Biochemist: The starting design is an 89-residue minibinder against a nuclear receptor domain-containing protein from Hexapoda.

Target: MDIPCKVCGDRSSGKHYGIYSCDGCSGFFKRSIHRNRVYTCKAQGELKGRCPIDKTHRNQCRACRLTKCFQSAMNKDGEY

Starting binder: SSEEEDRLLRELLQKIDEAIREAKRDGLHRIVKSLKMLRRWLKSAKNAGSKRKRKFIKQAAEILAALKEQNRKEVEEKKKKKGKKKKNQ

Predicted complex (target, then binder):
């Protein structure tokens, strides 16, 4: 009965940055925002900017993972 | 950093502010939150060096485009559910 991570669908550990998210995606967002990390999507063709973000693929494109974090409304007001 | 990157950053911030106003008019408050977080993040790049600032601006613009497409899709879904049956007299 676990609430899924809004970013990748993995098991969430609770609310992080204002949404239900797993430790992996919350840590990724934290590092990306606090360290101002910049990522580039390297996919080609129709997948460019649209890489799948799920438990098994979330590390394949950091740019798309970060976009998904914003689309899921992760925000600093939810940071503890 | 160069004056060109600073100008591009200011222009992107203006585009984000416009997108926020549009999302508010559309009643899409979750997207407003997303756009405000993007704005906050982009502002943190003001003191970055020119090459890094340019990459930051490009990534933020791509995220903005994704959020605007999300906004457009949600508005279209609302129109499908709201208006069509009432228009038929």
């Amino acid at each position: 009965m676990d609430i899924p991570c809004k970013v990748c669908g993995d098991r969430s550990s609770g609310k992080h940055y204002g949404i239900y998210s797993c430790d992996g995606c919350s840590g990724f967002f934290k590092r990306s925002i606090h360290r101002n990390r910049v990522y580039t999507c390297k996919a080609q063709g129709e997948l460019k900017g649209r890489c799948p973000i799920d438990k098994t693929h979330r590390n394949q494109c950091r740019a798309c993972r970060l976009t998904k974090c914003f689309q899921s409304a992760m925000n600093k007001d939810g940071e503890y | 950093s160069s004056e060109e990157e600073d100008r591009l950053l200011r222009e992107l911030l203006q585009k984000i502010d416009e997108a926020i106003r549009e999302a508010k008019r559309d009643g899409l408050h979750r997207i407003v939150k997303s756009l405000k977080m993007l704005r906050r993040w982009l502002k943190s790049a003001k003191n970055a060096g020119s090459k890094r600032k340019r990459k930051f601006i490009k990534q933020a613009a791509e995220i903005l485009a994704a959020l605007k497409e999300q906004n457009r899709k949600e508005v279209e879904e609302k129109k499908k559910k709201k208006g069509k049956k009432k228009k038929n007299q």

How does it sit?

Structural biologist: Every structure and outcome here is computed, not measured. The binder uses its second and third helices. Its M37, L38, W41 and I63 cover a hydrophobic patch formed by target F29, I33, L66 and F70. Binder S44 and R52 hydrogen-bond to target N36, while binder K55, F56 and Q59 surround target V38. Each candidate is built on the best design so far, the parent.

Biochemist: Take M37W/R40W. M37 lies against target F29, I33 and F70, and R40 forms a salt bridge with target D77. Would the pair be worth keeping?

Structural biologist: No, predicted binding declines sharply. W37 keeps those neighbours and hydrogen-bonds to the target M74 backbone, while W40 trades the salt bridge for contact with target I33. Two indoles may be too bulky here.

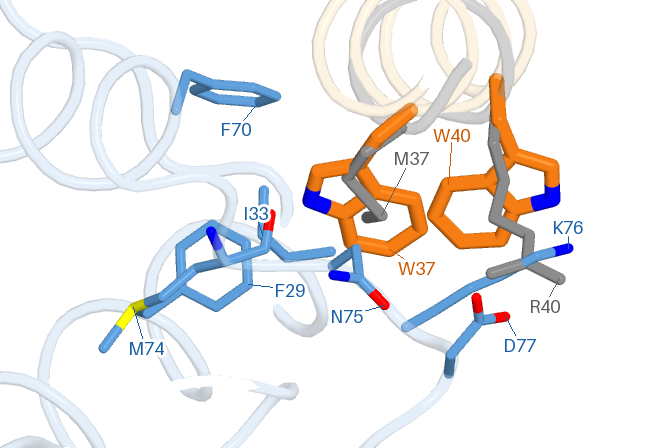
M37W/R40W, with old side chains gray, new ones orange, and target residues including F29, I33, F70 and D77 blue. Dashes in these pictures mark polar contacts in a single prediction; the discussion ignores those that don't recur across predictions.

Biochemist: What's the likely effect of L38Y/R40E/S44Y? These positions meet target F70, D77 and N36, respectively.

Structural biologist: Likely a large loss in binding. Y38 stays on target F70, E40 finds no lasting partner, and Y44 touches target N36 without serine's hydrogen bond. Lost polar contacts and added bulk could both contribute.

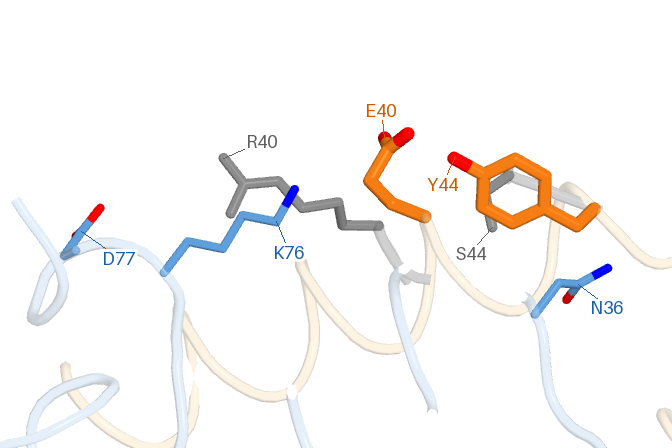
S44Y and R40E beside target N36, K76 and D77.

Biochemist: In M37T/W41F, both old residues cover target I33 and F70, and W41 hydrogen-bonds to target N36. Tell me what this does to predicted affinity.

Structural biologist: Raises it, so this becomes the parent. T37 hydrogen-bonds to the target K76 backbone, and F41 settles against target I33, N36 and R37. Binder K33 and S34 gain contacts with target D77 and A73. Smaller side chains may seat the helix better, though neither change can be credited alone.

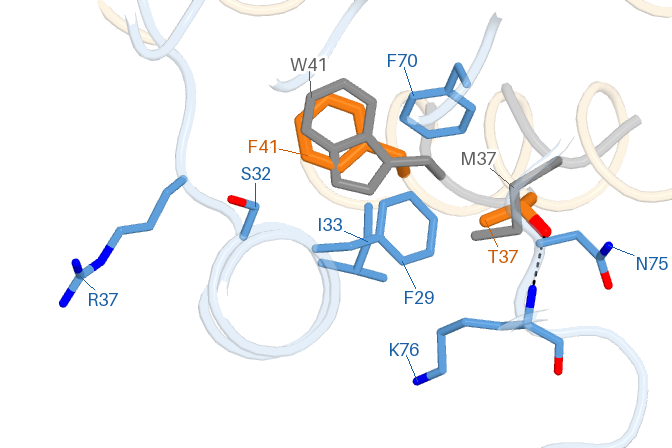
M37T/W41F among target I33, R37, F70 and K76.

Biochemist: Is R52M/Q59D likely to harm binding? R52 hydrogen-bonds to the target backbone at N36, and Q59 at Y39 and A63.

Structural biologist: Yes, likely very harmful. The binder cannot be placed reliably, so there are no new contacts to explain why.

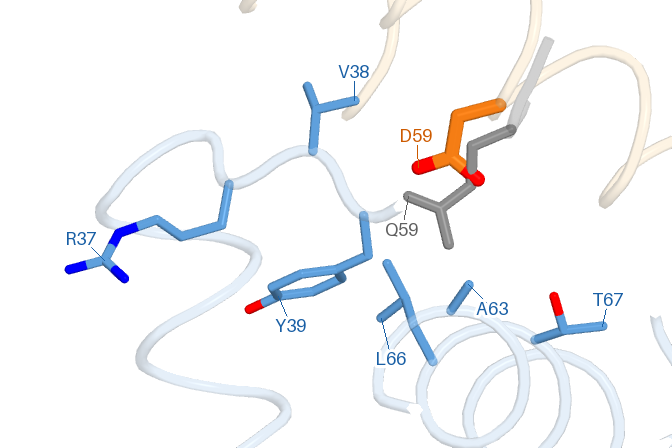
Q59D with target V38, Y39 and A63.

Biochemist: Would S44T/R52A/I63L be worth adopting? S44 and R52 bond to target N36, and I63 rests on target L66, T67 and F70.

Structural biologist: No, computed binding falls steeply. T44 and L63 retain their partners, but A52 cannot reach the target. Losing arginine's backbone bond is a plausible cause, although it isn't isolated.

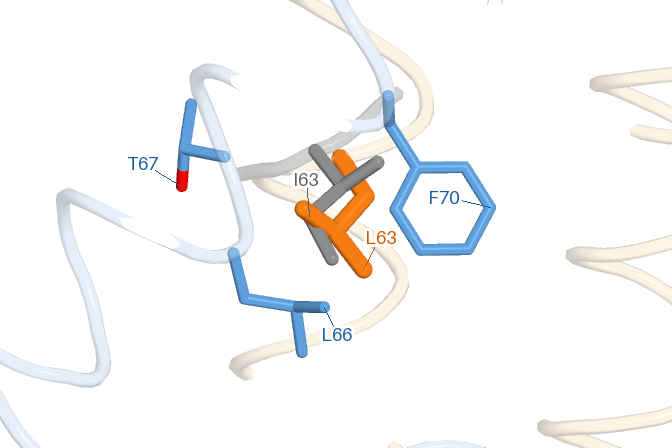
I63L against target L66, T67 and F70.

Biochemist: What should we expect from F41L/K55A/F56A? F41 touches target I33, N36 and R37, and the other two lean on target V38.

Structural biologist: No real change in predicted binding, so the parent stays. L41 meets target N36 and F70, and both alanines only graze target V38. The long side chains at 55 and 56 appear dispensable in this combination.

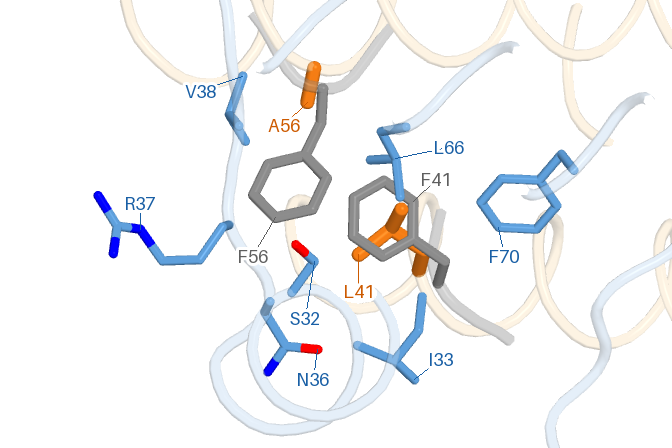
F41L and F56A near target I33, N36, V38 and F70.

Biochemist: For R30E/F56E/L67K, R30 sits near the similarly charged target K15, F56 covers target N36 and V38, and L67 meets target F70. What happens to modelled affinity?

Structural biologist: It drops a long way. E30 skims target A73 and N75, E56 keeps only target V38, and K67 adds a bond to the target F70 backbone. Placing charges against hydrophobic side chains may cost more than that bond returns.

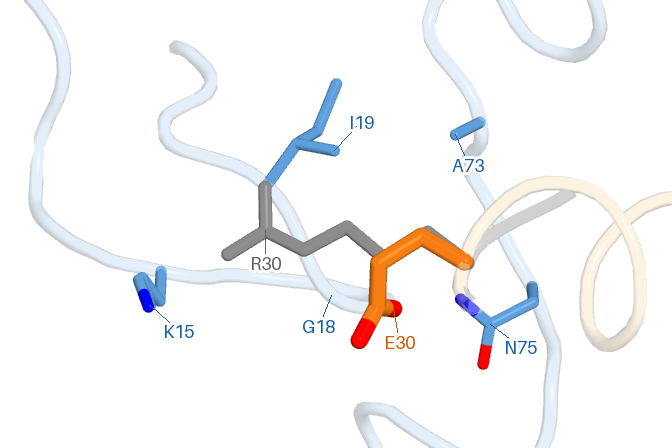
R30E near target K15, A73 and N75.

Biochemist: Is S44L/F56I likely to hurt? Both old residues engage target N36, with F56 also on target V38.

Structural biologist: Yes, binding is expected to weaken. Both replacements make only glancing contact. Since an earlier candidate tolerates alanine at 56, the lost serine hydrogen bond is the likelier cause.

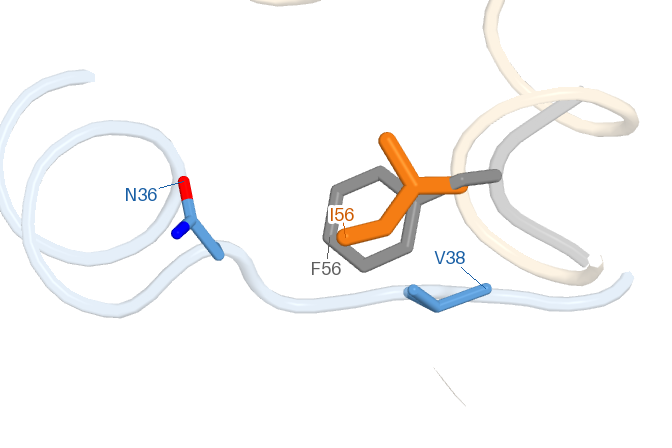
F56I beside target N36 and V38.

Biochemist: Would K33S/I63W be worth keeping? K33 lies along target N75 and D77, and I63 on target L66, T67 and F70.

Structural biologist: No, predicted binding is much poorer. Both keep their partners, and W63 even hydrogen-bonds to target T67. However, binder L38 leaves target F70 and binder Q59 loses its packing against target Y39, suggesting that the large ring displaces its neighbours.

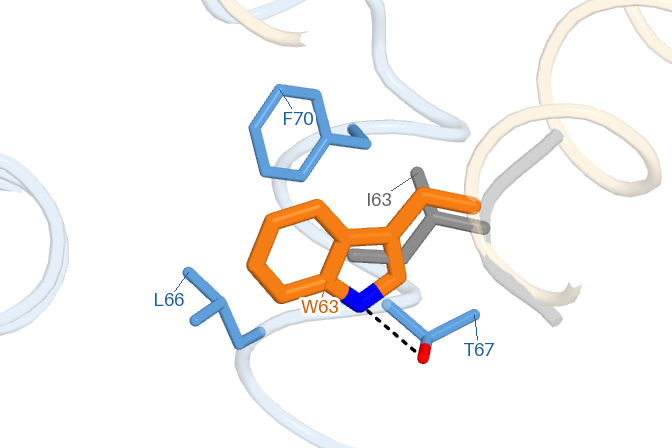
I63W against target L66, T67 and F70.

Biochemist: What's the likely effect of F41E/K55W, with F41 presently on target I33, N36 and R37, and K55 on target V38?

Structural biologist: Likely a severe loss in binding. E41 forms a salt bridge with target K76, while W55 merely brushes target V38 and T40. A carboxylate against the hydrophobic target I33 probably replaces the ring poorly, even with a charged partner.

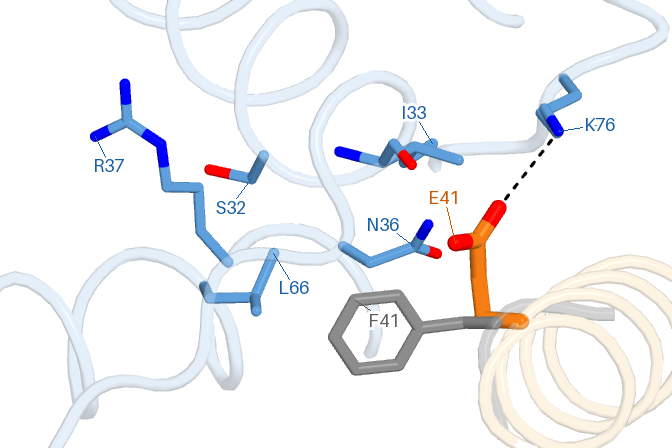
F41E among target I33, N36, R37 and K76.

Biochemist: Consider R30Q/R40D/Q70R. R30 is near target K15, while R40 and Q70 hardly reach target K76 and Q71. What does it do to predicted affinity?

Structural biologist: Raises it, and this becomes the parent, retaining M37T/W41F. D40 forms a salt bridge with target K76, R70 bonds to the target Q71 backbone, and Q30 removes a positive charge near target K15. Better charge matching probably helps, but the contributions aren't separable.

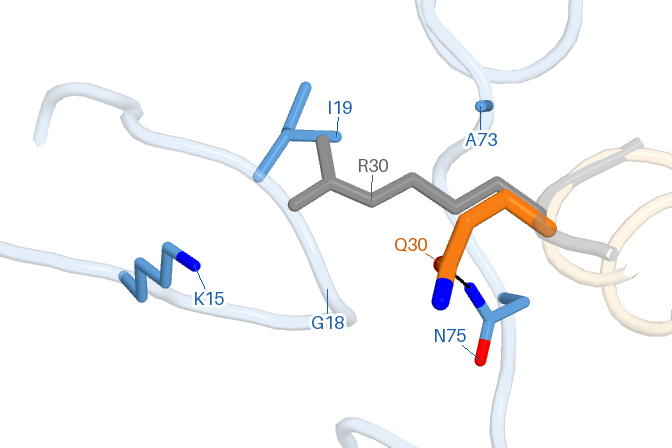
R30Q near target K15, G18, A73 and N75.

Biochemist: Is K55A/Q59D/L67F likely to be harmful? K55 and Q59 touch target V38, Q59 also bonds to the target backbone, and L67 meets target F70.

Structural biologist: Yes, predicted binding suffers badly. F67 adds contact with target A73, but A55 and D59 scarcely engage, and binder R52 loses its bond to target N36. The short, charged aspartate is a suspect, appearing again in a large loss.

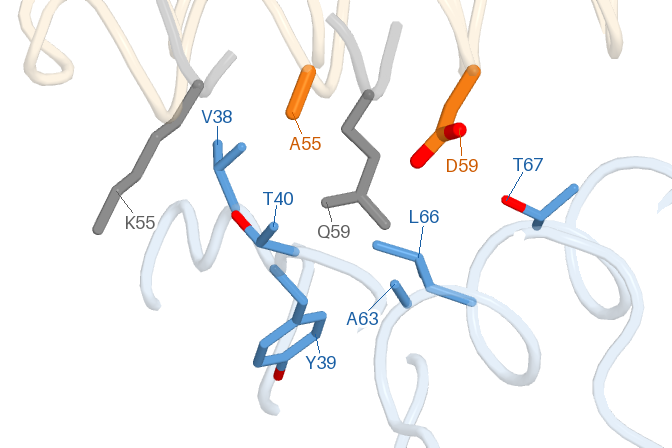
Q59D and K55A near target V38, Y39, T40 and A63.

Biochemist: Would F41W/S44T/I63W be worth adopting? F41 touches target I33 and R37, S44 bonds to target N36, and I63 covers target L66 and F70.

Structural biologist: No, modelled binding declines. The tryptophans hydrogen-bond to target R37 and T67, but position 44 loses its bond, and binder Q59 loses its backbone bonds. Extra bulk may again disturb the fit.

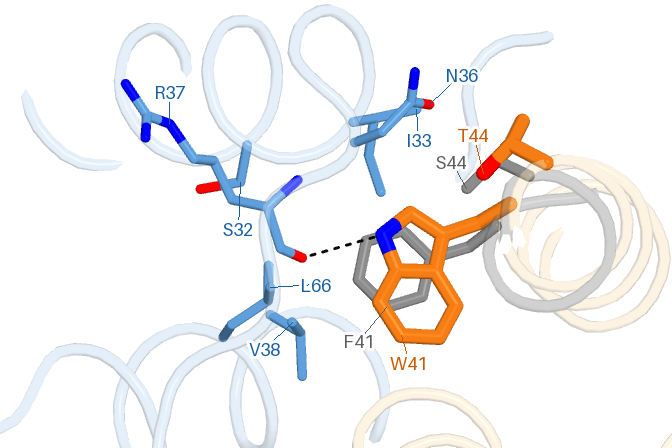
F41W and S44T beside target I33, N36, R37 and V38.

Biochemist: What's expected of S34V/L38I/F56M? S34 bonds to the target backbone at A73 and M74, L38 touches target F70, and F56 covers target N36 and V38.

Structural biologist: Likely a loss in binding. V34 contacts target F70 and A73 but has no hydroxyl for those bonds. I38 stays on target F70, M56 keeps target V38, and binder F41 slips off target I33 and R37. The second helix may be less well seated.

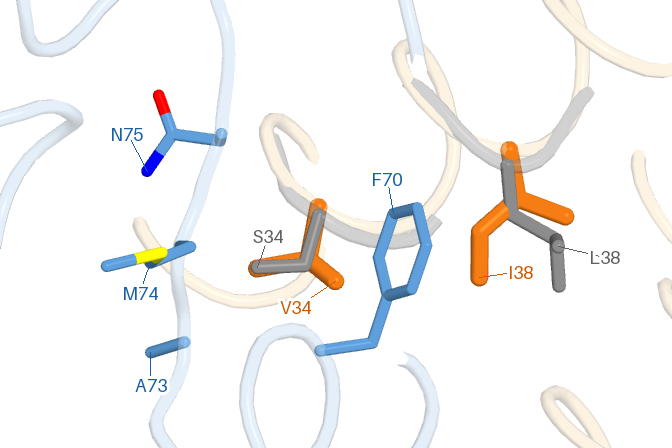
S34V and L38I near target F70, A73 and M74.

Biochemist: Tell me what L8K/K51E does to computed affinity. Neither old residue has a lasting target contact.

Structural biologist: Leaves it about the same, so the parent stays. The replacements also remain out of contact, which probably explains it.

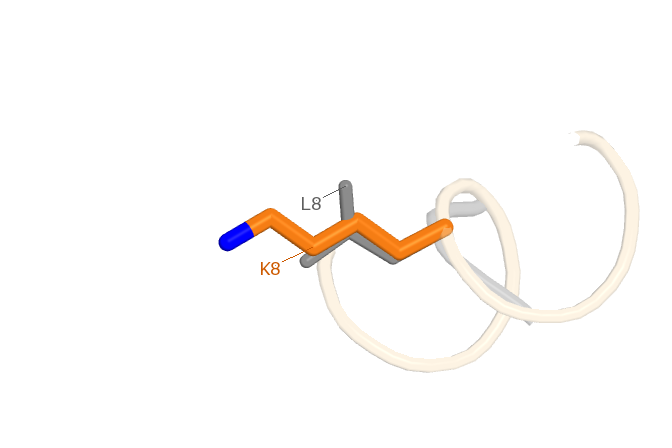
L8K, with no target residue close enough to draw.

Biochemist: Is K33R/E62Q likely to do harm? K33 touches target N75 and D77, and E62 grazes target T67.

Structural biologist: No, it is likely neutral and isn't carried forward. R33 keeps target N75 but not D77, while Q62 bonds to the target G49 backbone. These differences may be minor or may cancel.

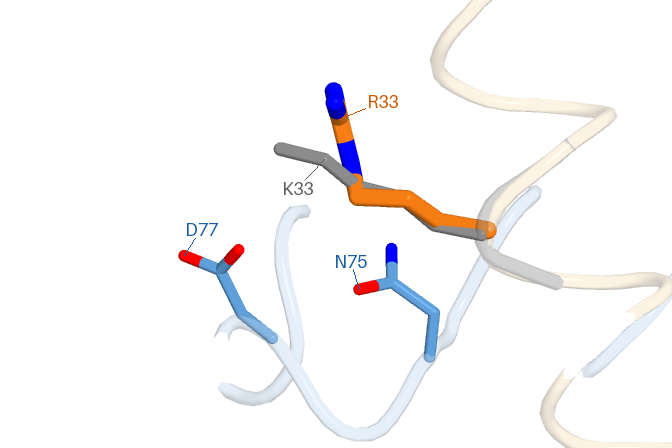
K33R beside target N75 and D77.

Biochemist: Would S2M/K33R/A48K be worth keeping? Only K33 engages the target, at N75 and D77; the others sit in binder loops.

Structural biologist: Not especially; predicted binding barely changes. R33 retains both partners and the loop positions stay free, so arginine seems an adequate substitute for lysine.

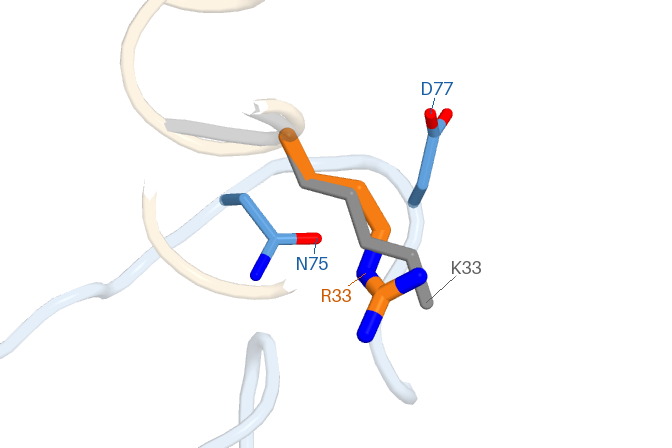
K33R with target N75 and D77.

Biochemist: What's the likely effect of L8K/H29K/Q59L? L8 and H29 have no regular target partner, while Q59 touches target V38 and bonds to the target Y39 and A63 backbones.

Structural biologist: Likely no real change in binding, and the parent stands. L59 gives up the hydrogen bonds and nestles against target V38 and A63. Hydrophobic contact apparently compensates, which aspartate could not offer.

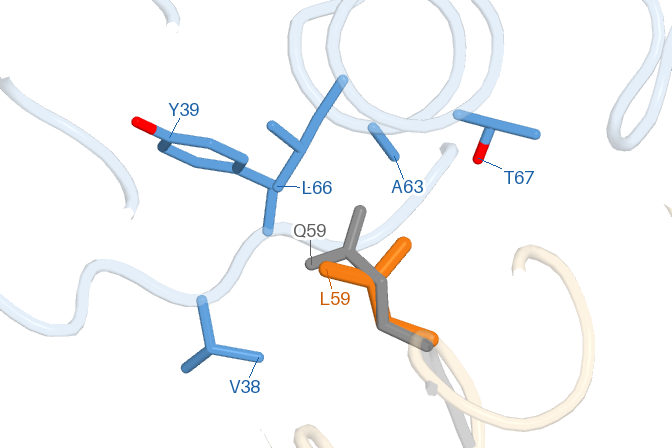
Q59L among target V38, Y39 and A63.

Biochemist: And what does K33R/A48K do to predicted affinity? K33 lies on target N75 and D77, and binder A48 is out of contact.

Structural biologist: Leaves it essentially unchanged, so it isn't adopted. R33 holds the same partners and the new lysine finds none, which probably leaves the interface as it is.

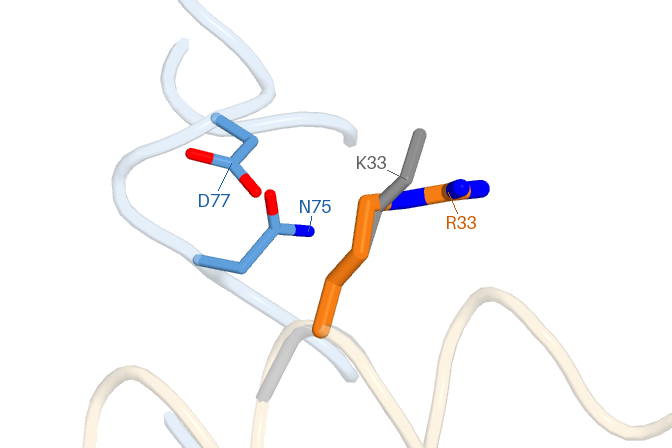
K33R next to target N75 and D77.

Biochemist: Which design comes out best overall?

Structural biologist: The one carrying R30Q/M37T/R40D/W41F/Q70R. It is predicted to bind better than the start, and its interface is modelled with confidence.

Final binder: SSEEEDRLLRELLQKIDEAIREAKRDGLHQIVKSLKTLRDFLKSAKNAGSKRKRKFIKQAAEILAALKERNRKEVEEKKKKKGKKKKNQ

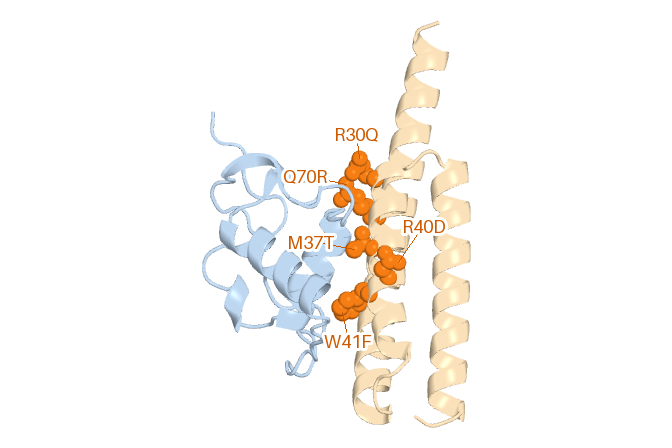
The final complex, with the target pale blue, the binder pale orange, and side chains that differ from the start as orange spheres.

Biochemist: So what does this target want from a binder?

Structural biologist: The predictions favor moderately sized hydrophobic side chains over target I33, L66 and F70, supplied by binder L38, F41, I63 and L67, with leucine also tolerated at 41. Around them they favor hydrogen bonds: small hydroxyl residues at binder 34 and 37 for the target backbone from A73 to K76, and binder S44 and R52 for target N36. Binder 59 takes glutamine or leucine beside target V38.

They also favor, as a set, a neutral binder Q30 near target K15, D40 opposite target K76, and R70 reaching target Q71. Binder 33 accepts lysine or arginine, and 55 and 56 tolerate alanine alongside F41L.

They disfavor candidates with tryptophan at binder 63, acidic residues at 41, 56 or 59, or replacements for S44 or R52. Because every candidate combines changes, these preferences for single positions remain inferences.